# Fitting a helical minibinder to phosphatase YniC

A single tyrosine sits in a loop of this site on phosphatase YniC, from Pasteurellaceae. Around it the site offers prolines, a histidine, several charged residues and the small or aliphatic side chains of neighboring helices. Every structure and binding effect described here is a computed prediction, with no measurement behind it.

Target sequence: MKFQAVIFDMDGVLIDSEPFWKQAGVEVFGQIGIPVSLQEMQELTGMPALGIVKTVYQRYQQMPVPVEEMVKRMNDCAISMILENKPLMPNVPETLEKLTALGCKLAVASASPRYLLEQITERCGIASYFQYLSSATELDYNKPHPQVYLHAAQQLGVESQACLGVEDSVLGMTAVKAASMRCAVIPAPVERKDPRWALADYQLEQLAQIPEICA

Starting binder sequence: SFEEEFRRVFTEGIREAFKLGGEDAIEAIYYLLELLEELWELANSGDFSDEELIRLLRDYYREFRRFRRRFR

Co-folded model of the target and the binder:
Amino acid sequence: MKFQAVIFDMDGVLIDSEPFWKQAGVEVFGQIGIPVSLQEMQELTGMPALGIVKTVYQRYQQMPVPVEEMVKRMNDCAISMILENKPLMPNVPETLEKLTALGCKLAVASASPRYLLEQITERCGIASYFQYLSSATELDYNKPHPQVYLHAAQQLGVESQACLGVEDSVLGMTAVKAASMRCAVIPAPVERKDPRWALADYQLEQLAQIPEICA
Amino acid sequence: SFEEEFRRVFTEGIREAFKLGGEDAIEAIYYLLELLEELWELANSGDFSDEELIRLLRDYYREFRRFRRRFR
């Protein structure tokens, strides 16, 4: 087998979480009388929750609830929706089964807190595939710093050069390559022509292609 | 072409940023990504020739290198 370990990002690779962030924003702002639309939330995609709240408050010239409390409400709402809906990306269980059958060690490397990684992987029925869940919130740096990937590799007992990192973002790809790993990216269709993907070792259309790379 | 040069500059810039180490590398990477994102948007606008985009890319990379020197 070509790789001893495969280390996955969670959001956008294993879990289709983006729609729930947008829905959560619409919901929690609506509860306090700010009628933000789904389109407005989509325009703010990629911004941290704190930035989203500040931008909406500035745009609507209101601050009915402290910013930090709104961030918490958005997070709680999105998390609740994700746990209820169990939104696996396509072909996730099949891919993880094939990699396990090849003898690959599997881990997650994510910006999300550990408890969330545990809850989401358990509720989606994929927790048993992973030997470790690496959370950047327990470390010194977030992506694009390689620390979350290096930590995952360390916990698996695998050298970086024998690891494949799987990502959907430029920042995540940068973190994988900075960790001295091989990188497969699965960009959203609208982003596939971004020349920055040239940093990756593999640009794929779907997760199901990963076992072929590892065989 | 502009896309080939963009890829070379991105790869080179990331490698150069990581030579700084720690938080300095991260800050330099964010700055580089911001500059290249602006240039990517210009390339997608259709308003510029490949030659113009390559010249802008080289100017942006010089700006990145000046920014990087403030750390080391």
């Amino acid at each position: 087998m070509k790789f001893q370990a495969v280390i996955f990002d969670m959001d956008g690779v294993l879990i289709d979480s983006e729609p729930f962030w947008k829905q959560a924003g619409v919901e929690v702002f609506g509860q306090i009388g700010i009628p933000v639309s789904l389109q407005e939330m989509q325009e703010l995609t990629g911004m941290p929750a704190l930035g989203i709240v500040k931008t909406v408050y500035q745009r609507y010239q209101q601050m009915p609830v402290p910013v930090e409390e709104m961030v918490k409400r958005m997070n709680d709402c999105a998390i609740s929706m994700i746990l209820e809906n169990k939104p696996l990306m396509p072909n996730v269980p099949e891919t993880l089964e094939k990699l396990t059958a090849l003898g690959c060690k599997l881990a997650v490397a994510s910006a999300s807190p550990r408890y969330l990684l545990e809850q989401i992987t358990e509720r989606c029925g994929i927790a048993s595939y992973f030997q470790y869940l690496s959370s950047a919130t327990e470390l010194d740096y977030n992506k694009p710093h390689p620390q979350v990937y290096l930590h995952a590799a360390q916990q698996l007992g695998v050298e970086s050069q024998a690891c494949l990192g799987v990502e959907d973002s430029v920042l995540g790809m940068t973190a994988v390559k900075a960790a001295s790993m091989r990188c497969a990216v699965i960009p959203a269709p609208v982003e596939r022509k971004d020349p920055r993907w040239a940093l990756a070792d593999y640009q794929l259309e779907q997760l199901a292609q990963i076992p072929e790379i590892c065989a | 072409s502009f896309e080939e040069e963009f890829r070379r500059v991105f790869t080179e810039g990331i490698r150069e940023a990581f030579k700084l180490g720690g938080e300095d590398a991260i800050e330099a990477i964010y700055y580089l990504l911001e500059l290249l994102e602006e240039l990517w948007e210009l390339a997608n606008s259709g308003d510029f020739s490949d030659e113009e985009l390559i010249r802008l890319l080289r100017d942006y990379y010089r700006e990145f290198r000046r920014f990087r020197r403030r750390f080391r």

Residues numbered up to 72 belong to the binder, and all higher numbers to the target. Initially, the binder's first helix runs from Pro195 and Arg196 past Thr174 to Ala178, while its second meets the loop bearing Tyr141, Pro144 and His145. Each candidate is made from, and compared with, the best design so far, called the working design.

## 1. Tyr30 to Ile

Tyr30, on the second helix, rests against the target's Pro144 and Leu171. Changing it to Ile is predicted to be neutral, and the working design stays. The candidate cannot be placed reliably, so the aromatic ring seems dispensable for ranking, but what Ile touches is unknown.

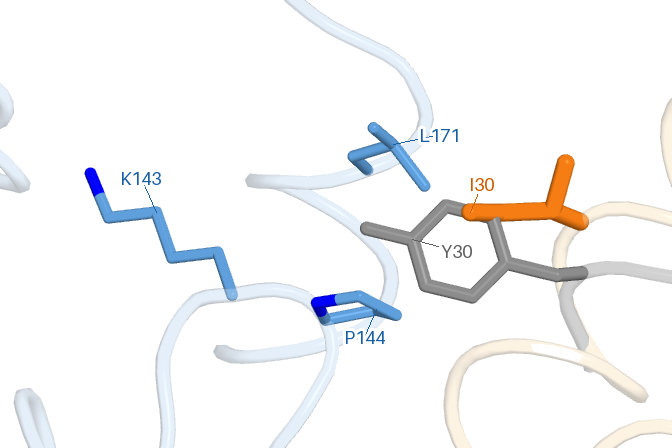
Tyr30 to Ile near Lys143, Pro144 and Leu171, with the old side chain gray, the new one orange and target residues blue, as in all close-ups. Here and below, any dashes link polar atoms that lie close in one sampled model; the text goes by what most predictions agree on, which may be fewer bonds.

## 2. Phe18 to Lys

Phe18, on the first helix, lies against Pro146 and Ala178. With Lys here, the candidate is a poorer predicted binder and is dropped. Its position is uncertain, but a charged amine probably suits these nonpolar neighbors less well than a ring does.

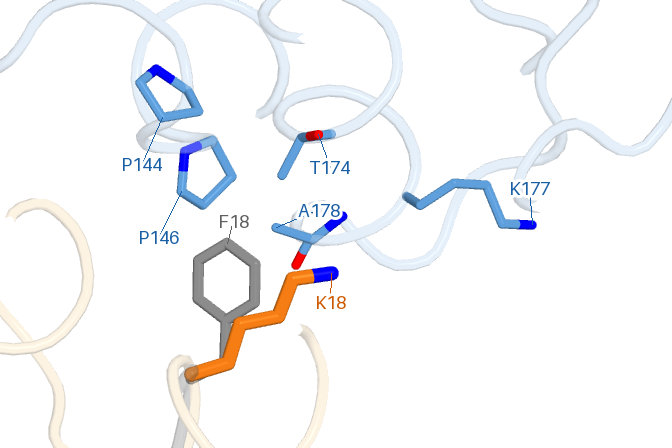
Phe18 to Lys, overlaid on the earlier design's pose, with Pro144, Pro146, Thr174, Lys177 and Ala178.

## 3. Arg7 to Tyr, Ile29 to Thr

Arg7, on the first helix, contacts Ala198, and Ile29, on the second, contacts Pro144 and Thr174. The pair of edits ranks worse and is set aside. No dependable model emerges. A rigid ring at 7 or a hydroxyl in a nonpolar contact at 29 could each be responsible.

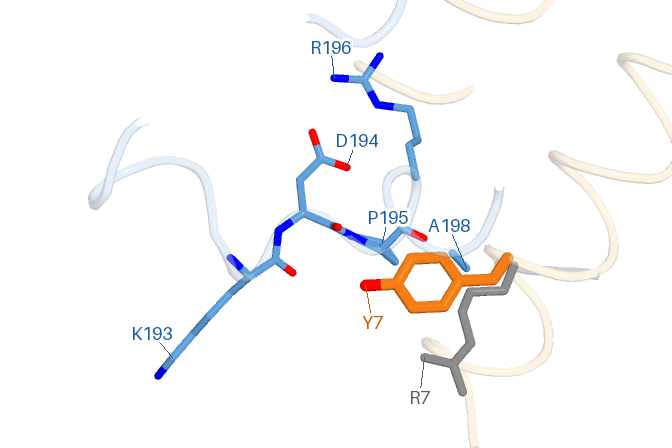
Arg7 to Tyr, overlaid on the earlier design's pose, with Lys193, Asp194, Pro195, Arg196 and Ala198.

## 4. Ile14 to Phe, Ile26 to Met, Glu37 to Gly

Ile14, on the first helix, touches Thr174. On the second, Ile26 meets Pro144 and His145, and Glu37 grazes Arg196. Together the edits give a predicted gain, and all enter the working design.

Phe14 reaches Leu199 as well as Thr174, Met26 keeps Pro144, and Gly37 lies just within reach of Pro195 and Arg196. The unedited Thr11 picks up Lys177. A larger ring bridging two target helices is a plausible benefit, though no edit is tested alone.

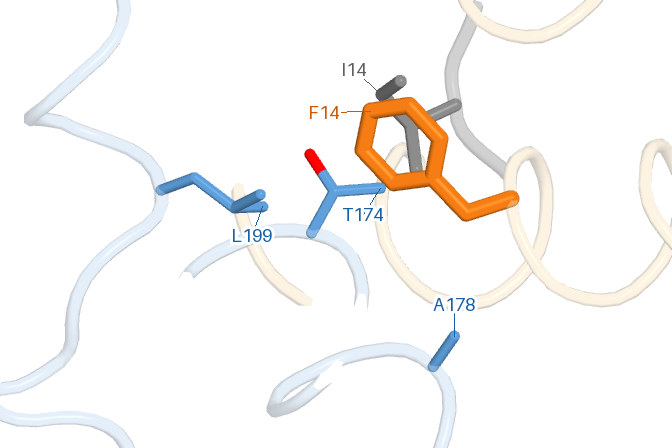
Ile14 to Phe, with Thr174, Ala178 and Leu199.

## 5. Thr11 to Asp, Arg15 to Val

On the first helix, Thr11 leans on Lys177, while Arg15 contacts and hydrogen-bonds to Ser180. The edits are predicted to weaken binding greatly and are discarded. No trustworthy placement is found. Asp might seem a natural partner for lysine, but partly burying its charge could be costly; the effect of Val15 cannot be separated out.

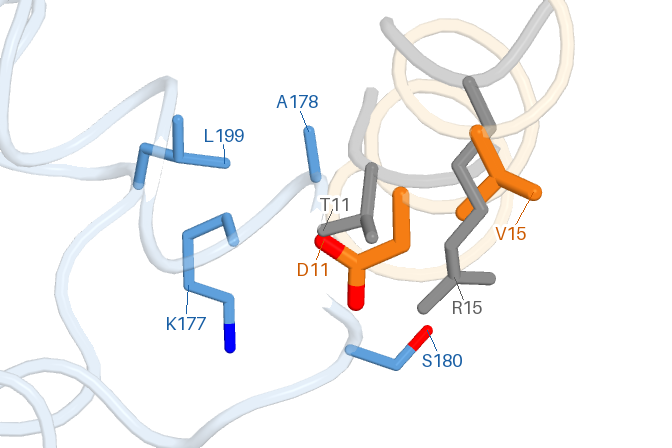
Arg15 to Val and Thr11 to Asp, with Lys177, Ala178, Ser180 and Leu199.

## 6. Ile29 to Val

Ile29 now sits against Pro144. Val, one carbon smaller, makes a far better predicted binder and is carried forward. It only brushes Pro144 and Thr174, so added contact does not explain the gain. Perhaps the shorter side chain lets the helix settle more comfortably.

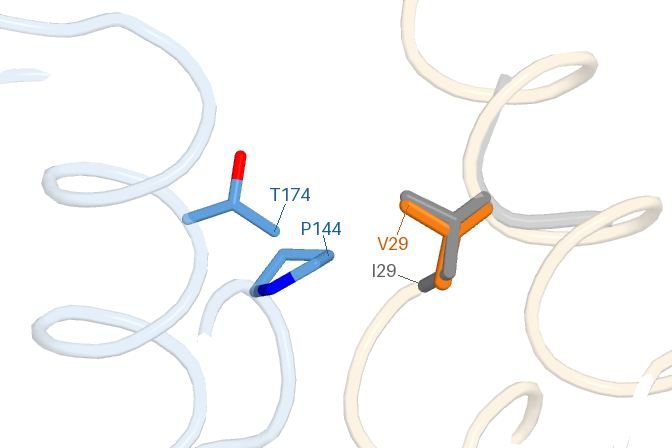
Ile29 to Val, with Pro144 and Thr174.

## 7. Leu36 to His

Leu36, on the second helix, lies against Arg196 and Leu199. His brings a large predicted loss and is rejected. It touches the same residues, but Thr11 loses Lys177 and Arg15 loses Ala178. A rigid, polar ring may fit poorly beside Leu199 and disturb the first helix.

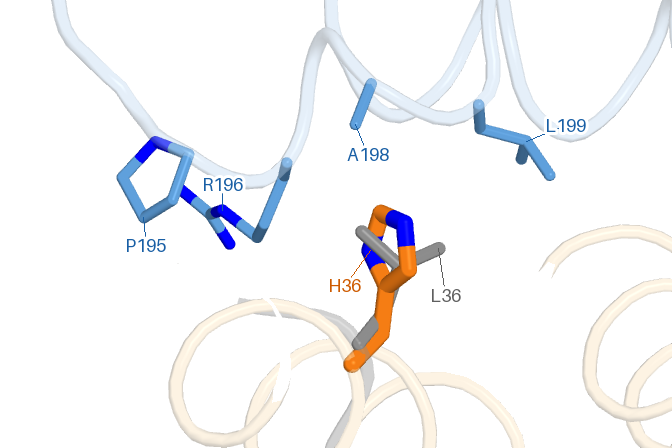
Leu36 to His, with Pro195, Arg196, Ala198 and Leu199.

## 8. Thr11 to Ser, Glu41 to Arg

Thr11 contacts Lys177, and Glu41, on the second helix, contacts Pro195. The candidate ranks about level with the working design, which stands. Both contacts persist, suggesting that a small hydroxyl side chain suffices at 11 and that the proline is indifferent to the sign of the charge at 41.

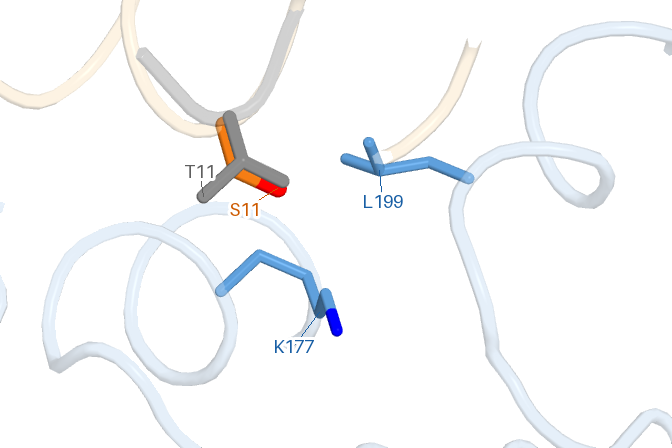
Thr11 to Ser, with Lys177 and Leu199.

## 9. Phe67 to Lys

Phe67, on the third helix, has no consistent contact with the target. Lys leaves predicted binding essentially unchanged and is not kept. It too stays clear of the target, which probably explains why so different a side chain matters so little.

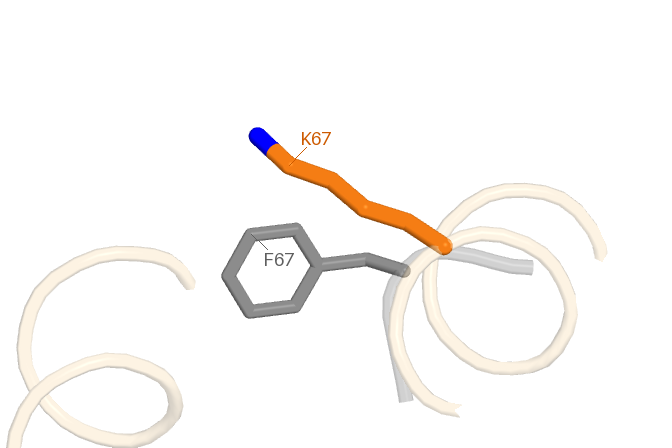
Phe67 to Lys, with no target residue near enough to draw.

## 10. Arg7 to Tyr, Met26 to Phe, Tyr30 to Met

Here Arg7 rests on Leu199, Met26 on Pro144 and Tyr30 on Leu171. The combination is predicted to be strongly deleterious and is dropped.

Phe26 keeps Pro144, which Val29 now also meets firmly, but Tyr7 and Met30 only skim their partners. Thr11 loses Lys177 and Arg15 loses Ala178. The first helix may be seated less well, though no single edit can be blamed.

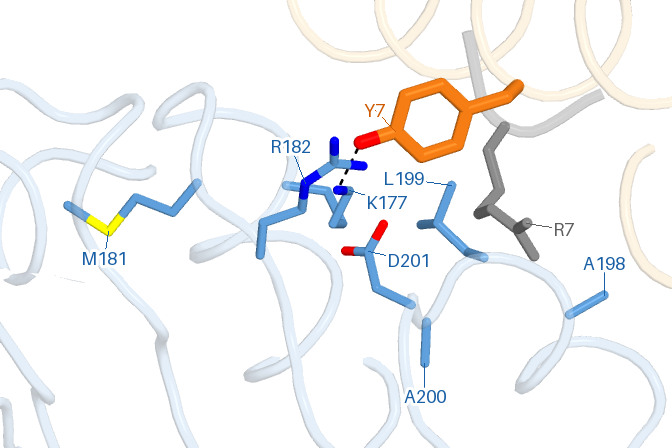
Arg7 to Tyr, with Lys177, Met181, Arg182, Ala198, Leu199, Ala200 and Asp201.

## 11. Phe6 to Ile, Arg7 to Leu, Glu41 to Gln

Phe6, on the first helix, contacts Ala198, Arg7 contacts Leu199, and Glu41 contacts Pro195. This candidate ranks far worse and goes no further. Its docking is unresolved. Since position 41 tolerated Arg, suspicion falls more on losing the broad ring at 6 or the long, charged chain at 7.

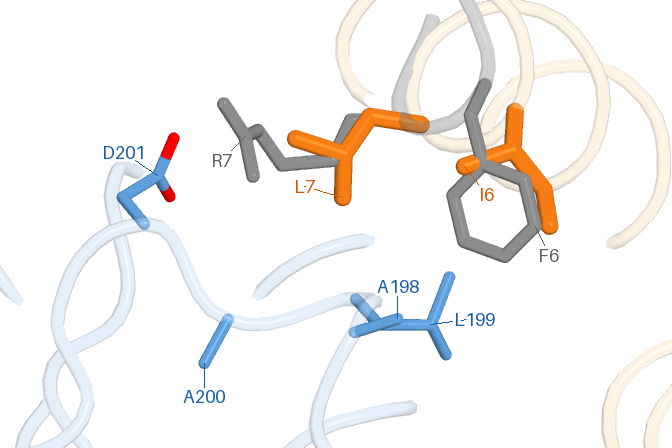
Arg7 to Leu and Phe6 to Ile, with Ala198, Leu199, Ala200 and Asp201.

## 12. Arg7 to Val, Phe14 to Gln

Arg7 touches Leu199, and Phe14 spans Thr174 and Leu199. A large predicted loss follows, leaving the working design in place. The new contacts cannot be assigned with confidence. An amide is probably a poor substitute for the ring's nonpolar surface, but the shortened side chain at 7 may also contribute.

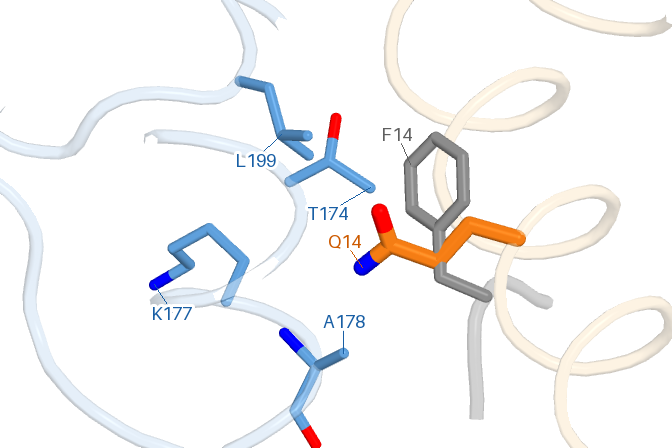
Phe14 to Gln, with Thr174, Lys177, Ala178 and Leu199.

## 13. Arg7 to Leu, Arg15 to His

Arg7 meets Leu199, while Arg15 lies along Ala178 and Ser180, hydrogen-bonding to the latter. Replacing both yields a much poorer predicted binder, which is discarded. Again the placement is uncertain. Every candidate lacking Arg7 has fallen behind, hinting that its reach or charge matters, although it is never edited alone.

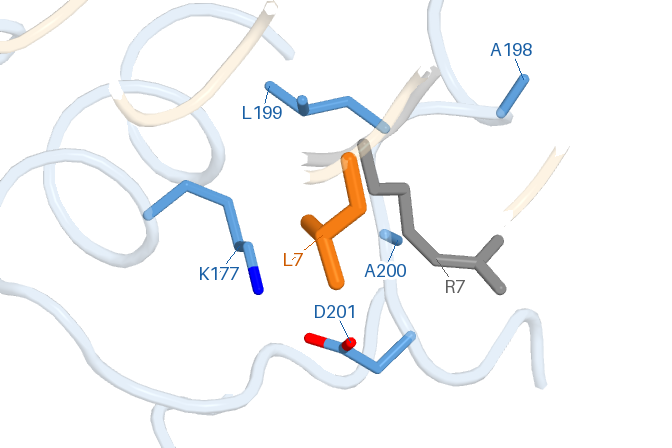
Arg7 to Leu, overlaid on the earlier design's pose, with Lys177, Ala198, Leu199, Ala200 and Asp201.

## 14. Arg15 to Val, Phe18 to Met

Arg15 holds those same contacts, and Phe18 covers Pro144, His145, Pro146 and Ala178. The edits are predicted to strengthen binding, and both join the working design.

The binder repositions. Val15 has no regular partner, and Met18 keeps only Ala178. Phe6 trades Ala198 for Pro195 and Arg196, Arg7 trades Leu199 for Pro195, and Thr11 leaves Lys177. The edited residues touch less, so the gain may come from the new seating. The Ser180 hydrogen bond appears dispensable, which casts more suspicion on Asp11 in candidate 5.

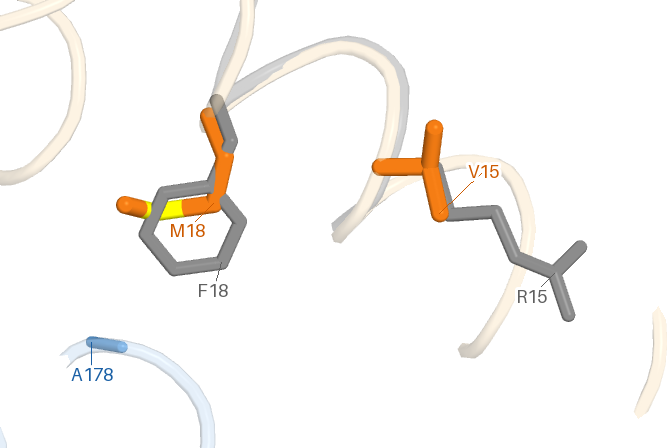
Phe18 to Met and Arg15 to Val near Ala178, with the old binder overlaid on the new pose.

## 15. Glu3 to Val, Met18 to Phe, Leu36 to Ala

Glu3, on the first helix, grazes Pro195, Met18 contacts Ala178, and Leu36 now has no stable target partner. The set is predicted to be neutral and is not adopted.

The binder moves again. Val3 makes no lasting contact, Phe18 regains Pro144, His145 and Pro146, and Ala36 meets Leu199. Phe6 leaves Pro195 and Arg196 for Ala198 and Leu199, while Arg7 leaves Pro195 and hydrogen-bonds to the Ala198 backbone. The two arrangements seem comparably favorable.

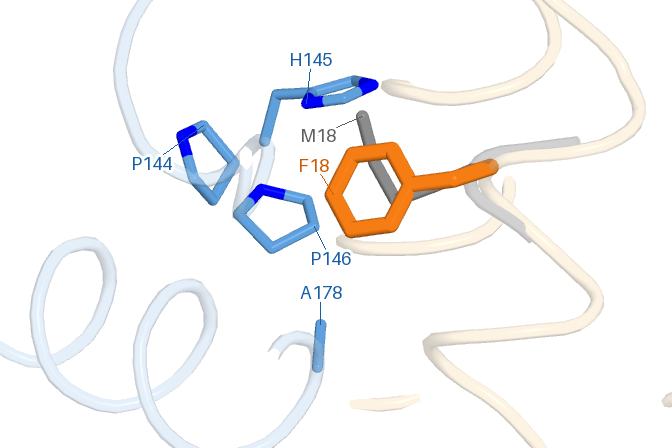
Met18 to Phe near Pro144, His145, Pro146 and Ala178, with the old binder overlaid on the new pose.

## What the target wants from a binder

Candidate 14 is the best overall, a far better predicted binder than the start, with a confidently modelled interface. It carries the edits Phe14, Val15, Met18, Met26, Val29 and Gly37.

Final binder sequence: SFEEEFRRVFTEGFVEAMKLGGEDAMEAVYYLLELLGELWELANSGDFSDEELIRLLRDYYREFRRFRRRFR

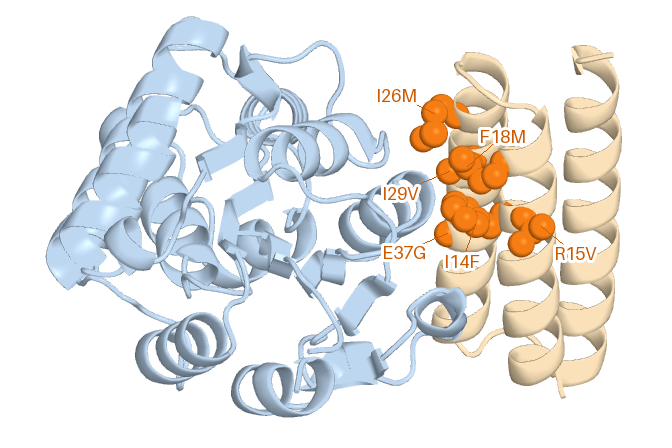
The final complex, with the target pale blue, the binder pale orange and side chains that differ from the start as orange spheres.

The predictions favor a largely nonpolar first helix. Phe6 and Phe10 cover the stretch from Pro195 to Leu199, and Phe14 bridges Thr174, Lys177, Ala178 and Leu199. Arg7, against Pro195 and Ala198, is worth retaining, though the evidence comes from combined edits. Position 11, beside Ala198 and Leu199, suits a small, uncharged residue, and position 18 suits Met or Phe against Ala178.

On the second helix, Glu23 hydrogen-bonds to Tyr141, Met26 meets His145 and Pro146, Tyr30 and Leu33 flank Pro144, and Trp40 covers Asp194 and Pro195. Of these, positions 23, 33 and 40 remain untested. The clearest single-edit preference is for Val over the bulkier Ile at 29, while positions 41 and 67 appear tolerant.

The predictions argue against Lys at 18 and His at 36 and, less directly, against Asp at 11, Gln at 14 and replacing Phe6 or Arg7. Overall they favor nonpolar side chains sized to let both helices sit well, even when an individual residue then touches less of the target.